An isoleucine with an arginine close by on either side marks the binding site on this target, an SCP2 domain-containing protein. The binder was a 64-residue minibinder that met the site with two helices. All structures and outcomes described here were computed, and none has been tested experimentally.

Target sequence: MNKRMVLGSDEYLSKFKEKINSDKEYAELASSVDDSYTLVLQSEPDKGIQETRVVGFEIKEGKMTDIWTGERETSFILSAPYRVWVDILLGKIGANRAFITRKLSIKGNMPRLLKTAKATDKLVTLLRELPTEFHGEYKSKSFG

Starting binder sequence: MDFTLPEDITDPEIREKYREYLEILRDLYELYLKVEGELGREEADRFFRKFKRELEEDMREEAR

Folding the sequences together gives this model.
Amino acid sequence: MNKRMVLGSDEYLSKFKEKINSDKEYAELASSVDDSYTLVLQSEPDKGIQETRVVGFEIKEGKMTDIWTGERETSFILSAPYRVWVDILLGKIGANRAFITRKLSIKGNMPRLLKTAKATDKLVTLLRELPTEFHGEYKSKSFG
Amino acid sequence: MDFTLPEDITDPEIREKYREYLEILRDLYELYLKVEGELGREEADRFFRKFKRELEEDMREEAR
Repeated sequence: MNKRMVLGSDEYLSKFKEKINSDKEYAELASSVDDSYTLVLQSEPDKGIQETRVVGFEIKEGKMTDIWTGERETSFILSAPYRVWVDILLGKIGANRAFITRKLSIKGNMPRLLKTAKATDKLVTLLRELPTEFHGEYKSKSFG
Repeated sequence: MDFTLPEDITDPEIREKYREYLEILRDLYELYLKVEGELGREEADRFFRKFKRELEEDMREEAR
């Protein structure tokens, strides 16, 4: 039985939403957030990541109200190669450093996103608590 | 800003890396102005100090 969940799978997304919505500190930090986010995990075929994976979610008043696969119009679009998302989840690079060094592309109202940085940091912390399976050459870095 | 392109660095690969950091600094300055306009100087100064620290750490790691 595999207790890890494949990053971005339906099971992963369901547990992510459950994790966020059960955390009281996140609810406090994100209490003023009313935005939606698209995350683009870009393919790396030479590393065994054959297709780009797109997921999205919506946060309102400290809760994740929706989460989905595929593209929708959202407040923010965050894009990077699959390996960058792996490194962020492992704590090898911070999201801020990935952004300022252009490893992570962000489209949207940056001042508004930066104002909610503490909520974003907590969200990443909660994601790291999910047992996660990576694909391709990154499978050995799976955790949990 | 403390970051300038050293004129005595002639290795093309090293010069290109420094040029990339100068472009990043320019982008950060433009972001600073947007944050200052929307959130005020105190918030802009706070984020800029964080970004500068992150960039300096990245430069030290890339240099070695």

On the target, I100 lay in a helical stretch with N96, R97, F99 and T101, followed by the loop residues R102 and K103. A further helical stretch supplied M110, P111, L114, K115 and A117. In the starting model, the binder's first helix formed salt bridges from E23 and D27 to target R102, and laid L28, L31, V35, E38 and L39 along I100, M110, P111, L114 and K115. Its second helix placed F47 and F51 against target L114, with F51 also reaching N96 and I100, and gathered E54, E57, D58 and E61 around target R97. Mutations were made only in the binder, each time on the running best, which was initially the starting design.

Trial 1 introduced E23→D/F47→Q, and the predicted effect on affinity was strongly detrimental. Binder E23 had paired with target R102, and binder F47 had rested on target L114. The mutant could not be placed on the target with confidence, so its contacts were unknown. Aspartate has less reach than glutamate, and glutamine is a polar partner for a leucine, but this trial could not separate the two changes.

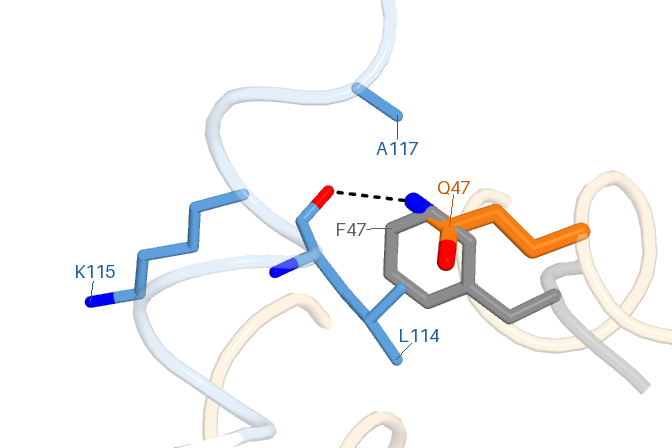
The F47→Q mutation near target L114, K115 and A117, with the old side chain in gray, the new one in orange and the target's residues in blue. Dashes in these pictures mark polar contacts in a single prediction; the description keeps to bonds found in a majority of the models.

Carrying I24→L/E38→L in trial 2, the modelled complex appeared far less stable than the running best. In the first helix, I24 had only grazed target I100, T101 and R102, while E38 had lain against target P111. No reliable binding mode emerged for the mutant. Leucine might seem a reasonable neighbour for either patch, and the earlier contacts did not explain the loss.

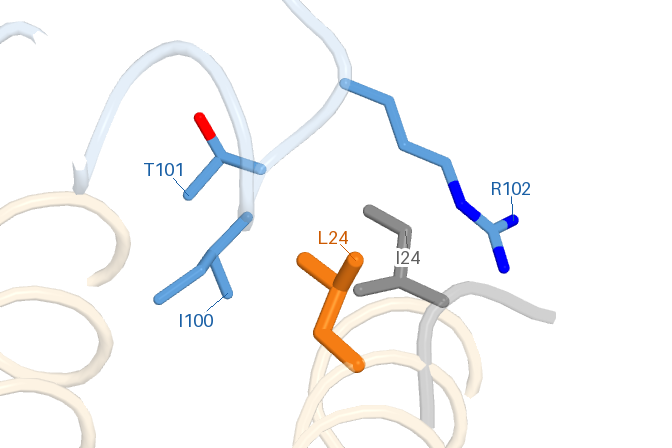
The I24→L mutation beside target I100, T101 and R102.

The V35→M mutant of trial 3 was predicted to bind less avidly than the running best. Valine at this first-helix position had touched target P111. Methionine kept that contact and extended to L114, and binder L55 came to rest on target I100. The added contacts thus brought no benefit, perhaps because a long, flexible side chain was harder to accommodate here than a compact one.

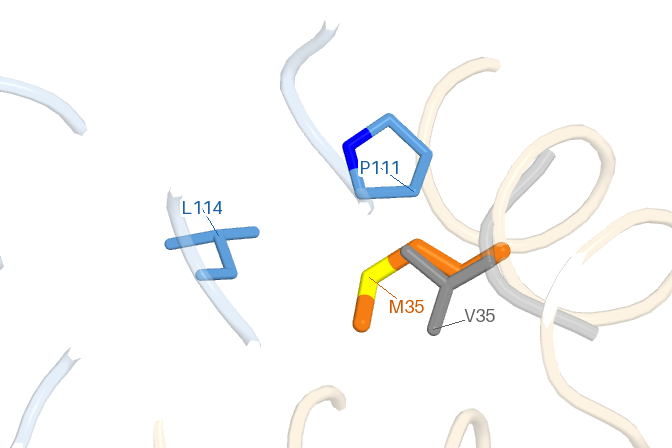
The V35→M mutation with target P111 and L114.

In trial 4, F47→I rendered the binder far more potent in predicted binding. Isoleucine sat against target L114, as phenylalanine had, and binder L55, further along the second helix, gained a contact with target I100. The smaller, branched side chain may have let this helix settle more snugly against the target. The L55 contact was unlikely to be the whole explanation, since it had also appeared with V35→M. This design became the running best, and in its model I24 lay firmly against target I100, T101 and R102, while L31 touched F99.

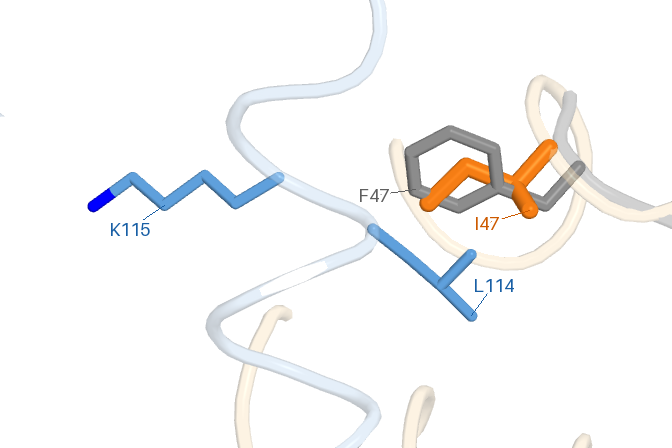
The F47→I mutation next to target L114 and K115.

Trial 5 combined E23→H/I47→L/E54→R/E57→Q, with a strongly detrimental effect on computed affinity. H23 and Q57 made no lasting contact with the target, so their former salt bridges to R102 and R97 were gone. R54 left target R97 and I100 to lie on A117 and pair with D121, while L47 touched L114 and K115. The binder as a whole shifted: I24 lost its hold on I100, T101 and R102, L55 met N96 and R97, and E38 formed a hydrogen bond to N109. Stripping acidic partners from the target's arginines plausibly favoured this displacement, although no single mutation could be blamed.

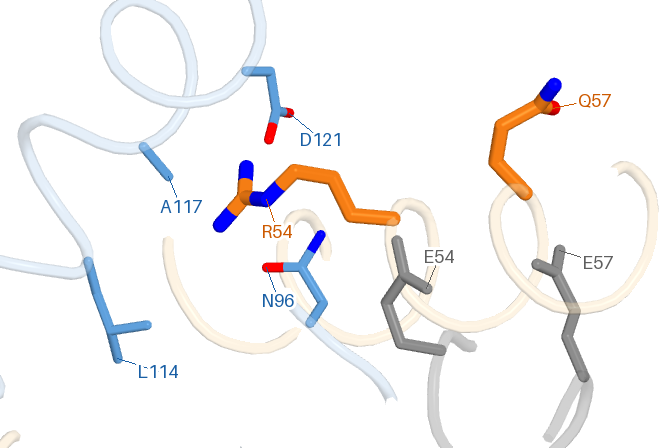
The E54→R/E57→Q mutations with target N96, L114, A117 and D121, the old binder being laid onto the new pose.

With I24→N in trial 6, the complex was predicted to be much less stable than the running best. Asparagine stayed against target T101 and formed a hydrogen bond to R102, but gave up the contact that isoleucine had made with I100. Binder L31 also parted from target F99, and binder E54 from I100. In this setting, the hydrogen bond apparently did not repay the loss of nonpolar contact around F99 and I100.

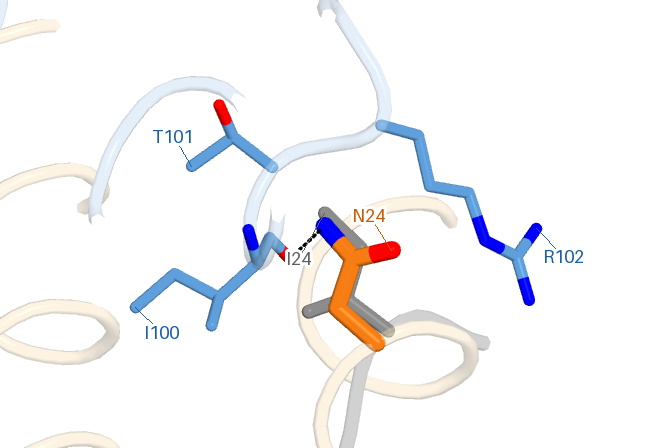
The I24→N mutation alongside target I100, T101 and R102.

In trial 7, the F51→I/E57→Q mutant was expected to bind far less avidly than the running best. The ring of F51, in the second helix, had spanned target I100 and L114, and E57 had paired with target R97. The prediction gave no dependable placement for the mutant. Isoleucine may be too short to join those two nonpolar residues, and glutamine lacks the charge for a salt bridge, so either change could have contributed.

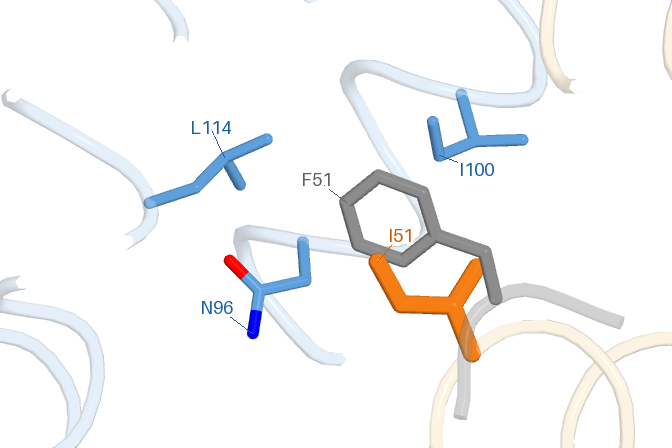
The F51→I mutation among target N96, I100 and L114.

Trial 8 tested D27→Y/L39→Y, which rendered the binder much less potent in modelled binding. D27 had formed a salt bridge with target R102, and L39, near the end of the first helix, had lain on target P111 and K115. The mutant's position on the target was left uncertain. A bulky ring with a polar hydroxyl may have fitted poorly at either site, and the trial did not show which.

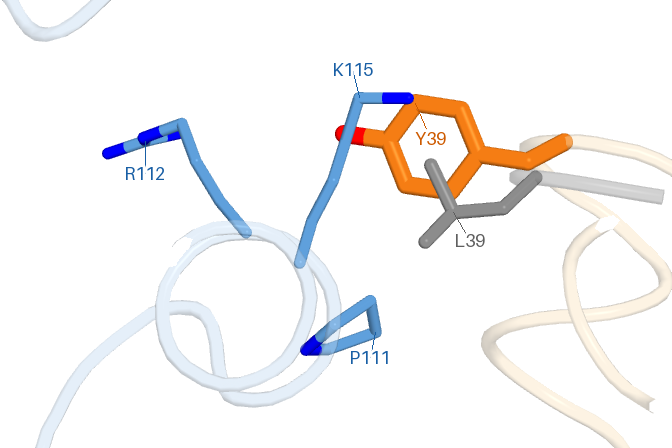
The L39→Y mutation near target P111, R112 and K115.

For D27→E/I47→V in trial 9, the predicted effect on affinity was strongly detrimental. Both changes were conservative: E27 still paired with target R102, and V47 still touched target L114. Elsewhere, binder F51 gained a contact with F99, whereas L31 lost F99 and E54 lost I100. These modest rearrangements did not readily account for so large a drop. Valine may have filled the space beside L114 less well, or the longer acid may have altered how the first helix sat.

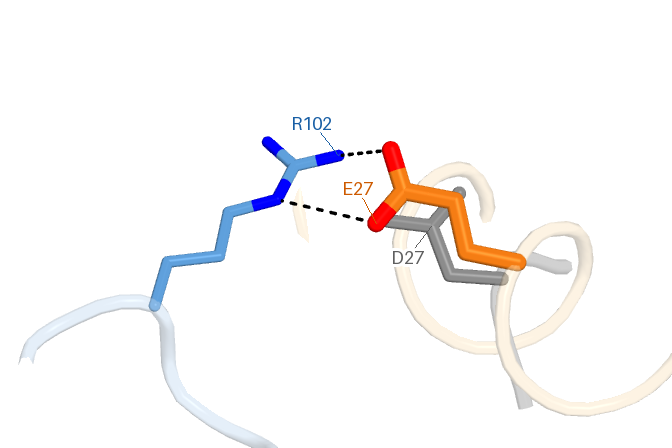
The D27→E mutation with target R102.

Carrying I24→N/D27→F in trial 10, the computed complex appeared more stable than the running best. N24 again exchanged the broader packing of isoleucine for contact with target T101 and a hydrogen bond to R102. F27 gave up the salt bridge to R102 and instead lay across F99, I100 and R102. Binder F51 gained F99, L31 kept it, and E54 lost I100. Because I24→N alone had fared badly on the same parent, the recovery could be assigned to D27→F, whose ring probably restored the nonpolar cover that asparagine had removed. Whether N24 was useful beside F27 remained unknown. Both mutations passed into the new running best.

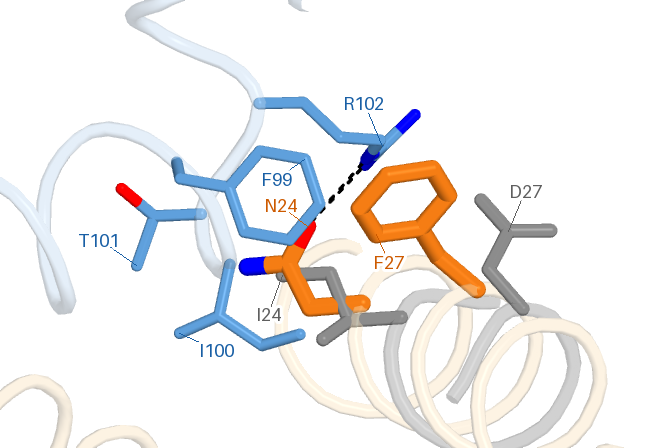
The I24→N/D27→F mutations against target F99, I100, T101 and R102.

The F27→D/K34→E/E56→D/E62→K mutant of trial 11 was predicted to bind less avidly than the running best. D27 recovered its salt bridge to target R102 but abandoned F99 and I100, and binder L31 lost F99 as well. E34 rested on target P111, which lysine had only brushed, and E54 added packing against R97. Position 56 stayed clear of the target, while K62, replacing a glutamate with no stable contact, brought a positive charge near target K103. Removal of the ring was a plausible cause in light of trial 10, but it was not isolated here.

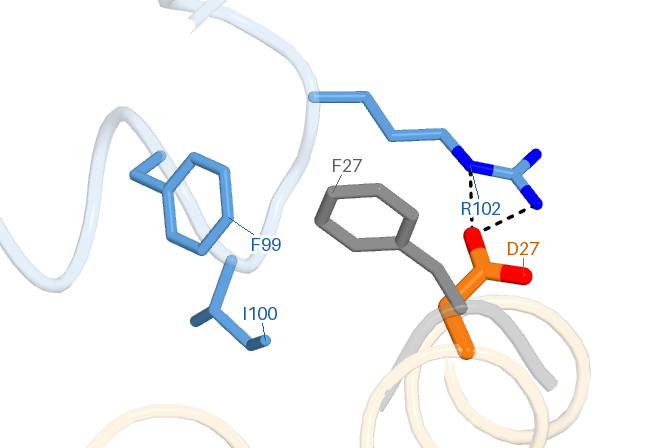
The F27→D mutation beside target F99, I100 and R102.

In trial 12, E23→D rendered the binder neither more nor less potent in predicted binding, and it was not kept. Glutamate had formed a salt bridge with target R102, whereas the shorter aspartate scarcely reached it. That bridge therefore seemed dispensable, at least with N24 and F27 also engaging the arginine. The result pointed to F47→Q as the likelier source of the loss in trial 1, though the background differed.

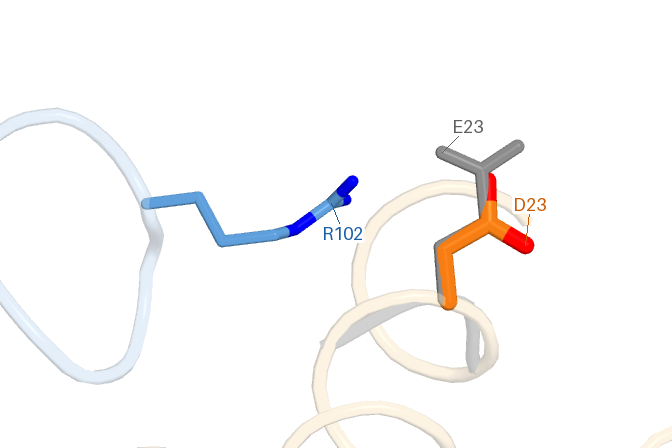
The E23→D mutation next to target R102.

Trial 13 brought together N24→L/F27→D/E54→L/D58→Y, and the expected effect on affinity was detrimental. L24 touched target T101 and R102 without the hydrogen bond, and D27 once more traded the packing of the ring for a salt bridge, with L31 again losing F99. In the second helix, L54 lay against N96 and R97 but could not pair with the arginine, Y58 kept T101 but not R97, and E57 lost its bridge to R97. Reduced cover of F99 and I100 and poorer charge pairing at R97 may both have mattered.

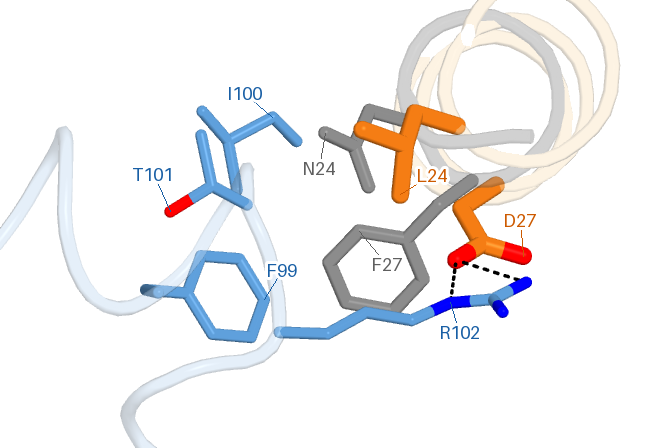
The N24→L/F27→D mutations with target F99, I100, T101 and R102.

With L28→A/E54→D in trial 14, the modelled complex appeared less stable than the running best. A28 still touched target I100, though with only a methyl group in place of a leucine side chain. D54 lay against target R97 without the salt bridge that glutamate had made. Binder D58 took up a bridge to R97, and E57 lost one. Thinner packing on I100 or the reshuffled acids could each have been responsible.

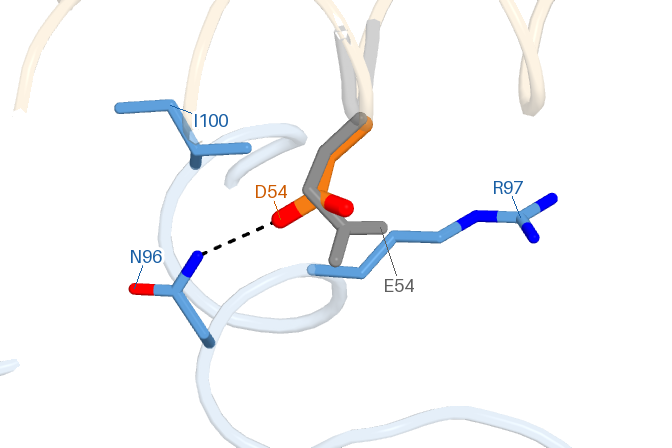
The E54→D mutation near target N96, R97 and I100.

The K34→E/E54→I/M59→F/E62→K mutant of trial 15 was predicted to bind more avidly than the running best. I54 replaced a salt bridge to target R97 with packing against it, and D58 formed a bridge to that arginine while E57 and E61 retained theirs. R97 thus had a nonpolar neighbour as well as acidic partners, which may have suited its long aliphatic stem and charged tip. E34 settled on target P111, which K34 had hardly met. F59, like the methionine before it, made no persistent target contact, and K62 came near the like charge of target K103. No mutation could be credited individually, and all four were carried into the new running best.

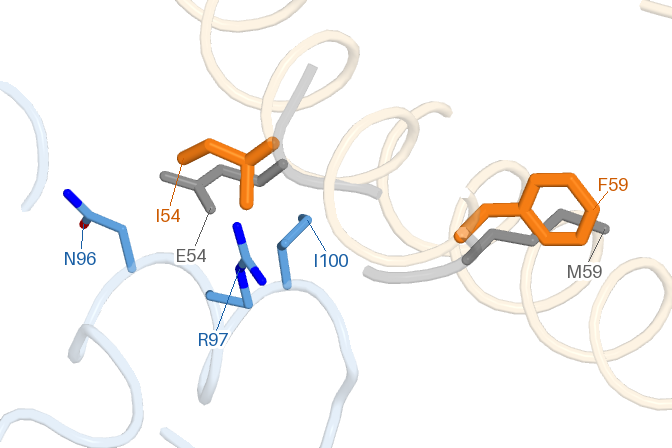
The E54→I/M59→F mutations with target N96, R97 and I100.

In trial 16, E23→W/N24→T/L39→F/L55→W rendered the binder far less potent in computed binding. E23 and N24 had made polar contacts with target R102, N24 had also touched T101, L39 had rested on P111 and K115, and L55 on I100. No trustworthy arrangement of the mutant complex was obtained. The large rings may have crowded the interface. As in trial 8, an aromatic residue at position 39 accompanied the loss, but it was never tested alone.

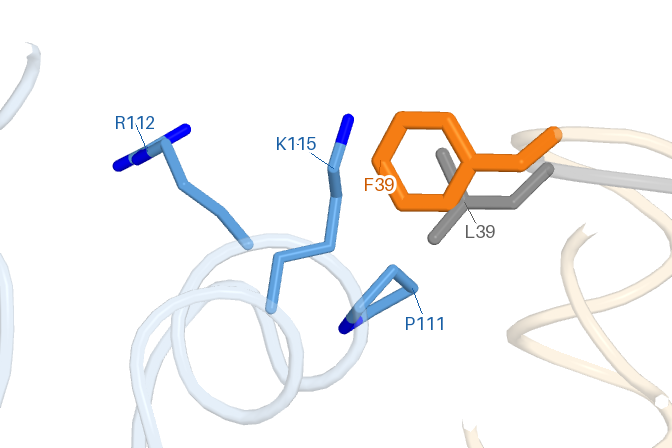
The L39→F mutation beside target P111, R112 and K115.

The best design overall was that of trial 15, which differed from the start by I24→N/D27→F/K34→E/F47→I/E54→I/M59→F/E62→K. It was predicted to bind far more strongly than the starting design, and its interface was modelled with confidence. That interface also included a salt bridge from binder E20 to target K103 and a hydrogen bond from binder E38 to target N109.

Final binder sequence: MDFTLPEDITDPEIREKYREYLENLRFLYELYLEVEGELGREEADRIFRKFKRILEEDFREKAR

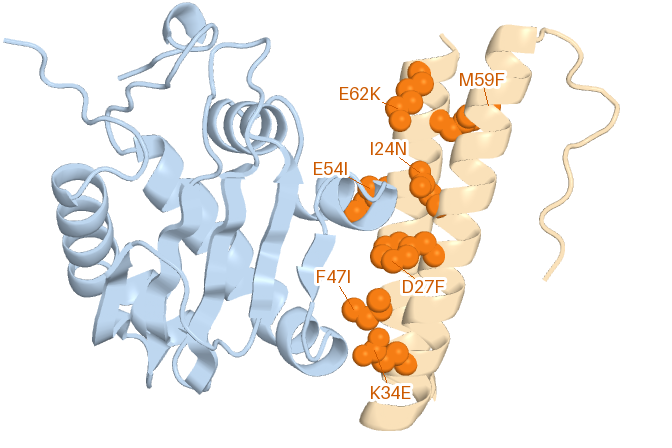
The whole final complex, with the target in pale blue, the binder in pale orange and the side chains that differ from the start as orange spheres.

Taken together, the predictions favoured close nonpolar cover of target F99, I100, M110, P111 and L114. The clearest preferences were for isoleucine at binder position 47, against L114, and, alongside N24, for phenylalanine at position 27, across F99, I100 and R102. The best design completed this surface with leucines at 28, 31, 39 and 55 and with the ring of F51 between I100 and L114. Around it, target R97 was met by acids at 57, 58 and 61, with room for a nonpolar residue at 54, while R102 accepted a ring and a hydrogen bond and depended little on the salt bridge from position 23.

The predictions disfavoured methionine at position 35, and asparagine at 24 without the ring at 27. On weaker evidence from combined mutations, they also argued against aromatic residues at 39, smaller side chains at 28 and 51, glutamine or valine at 47, and removing several acidic partners of R97 at once.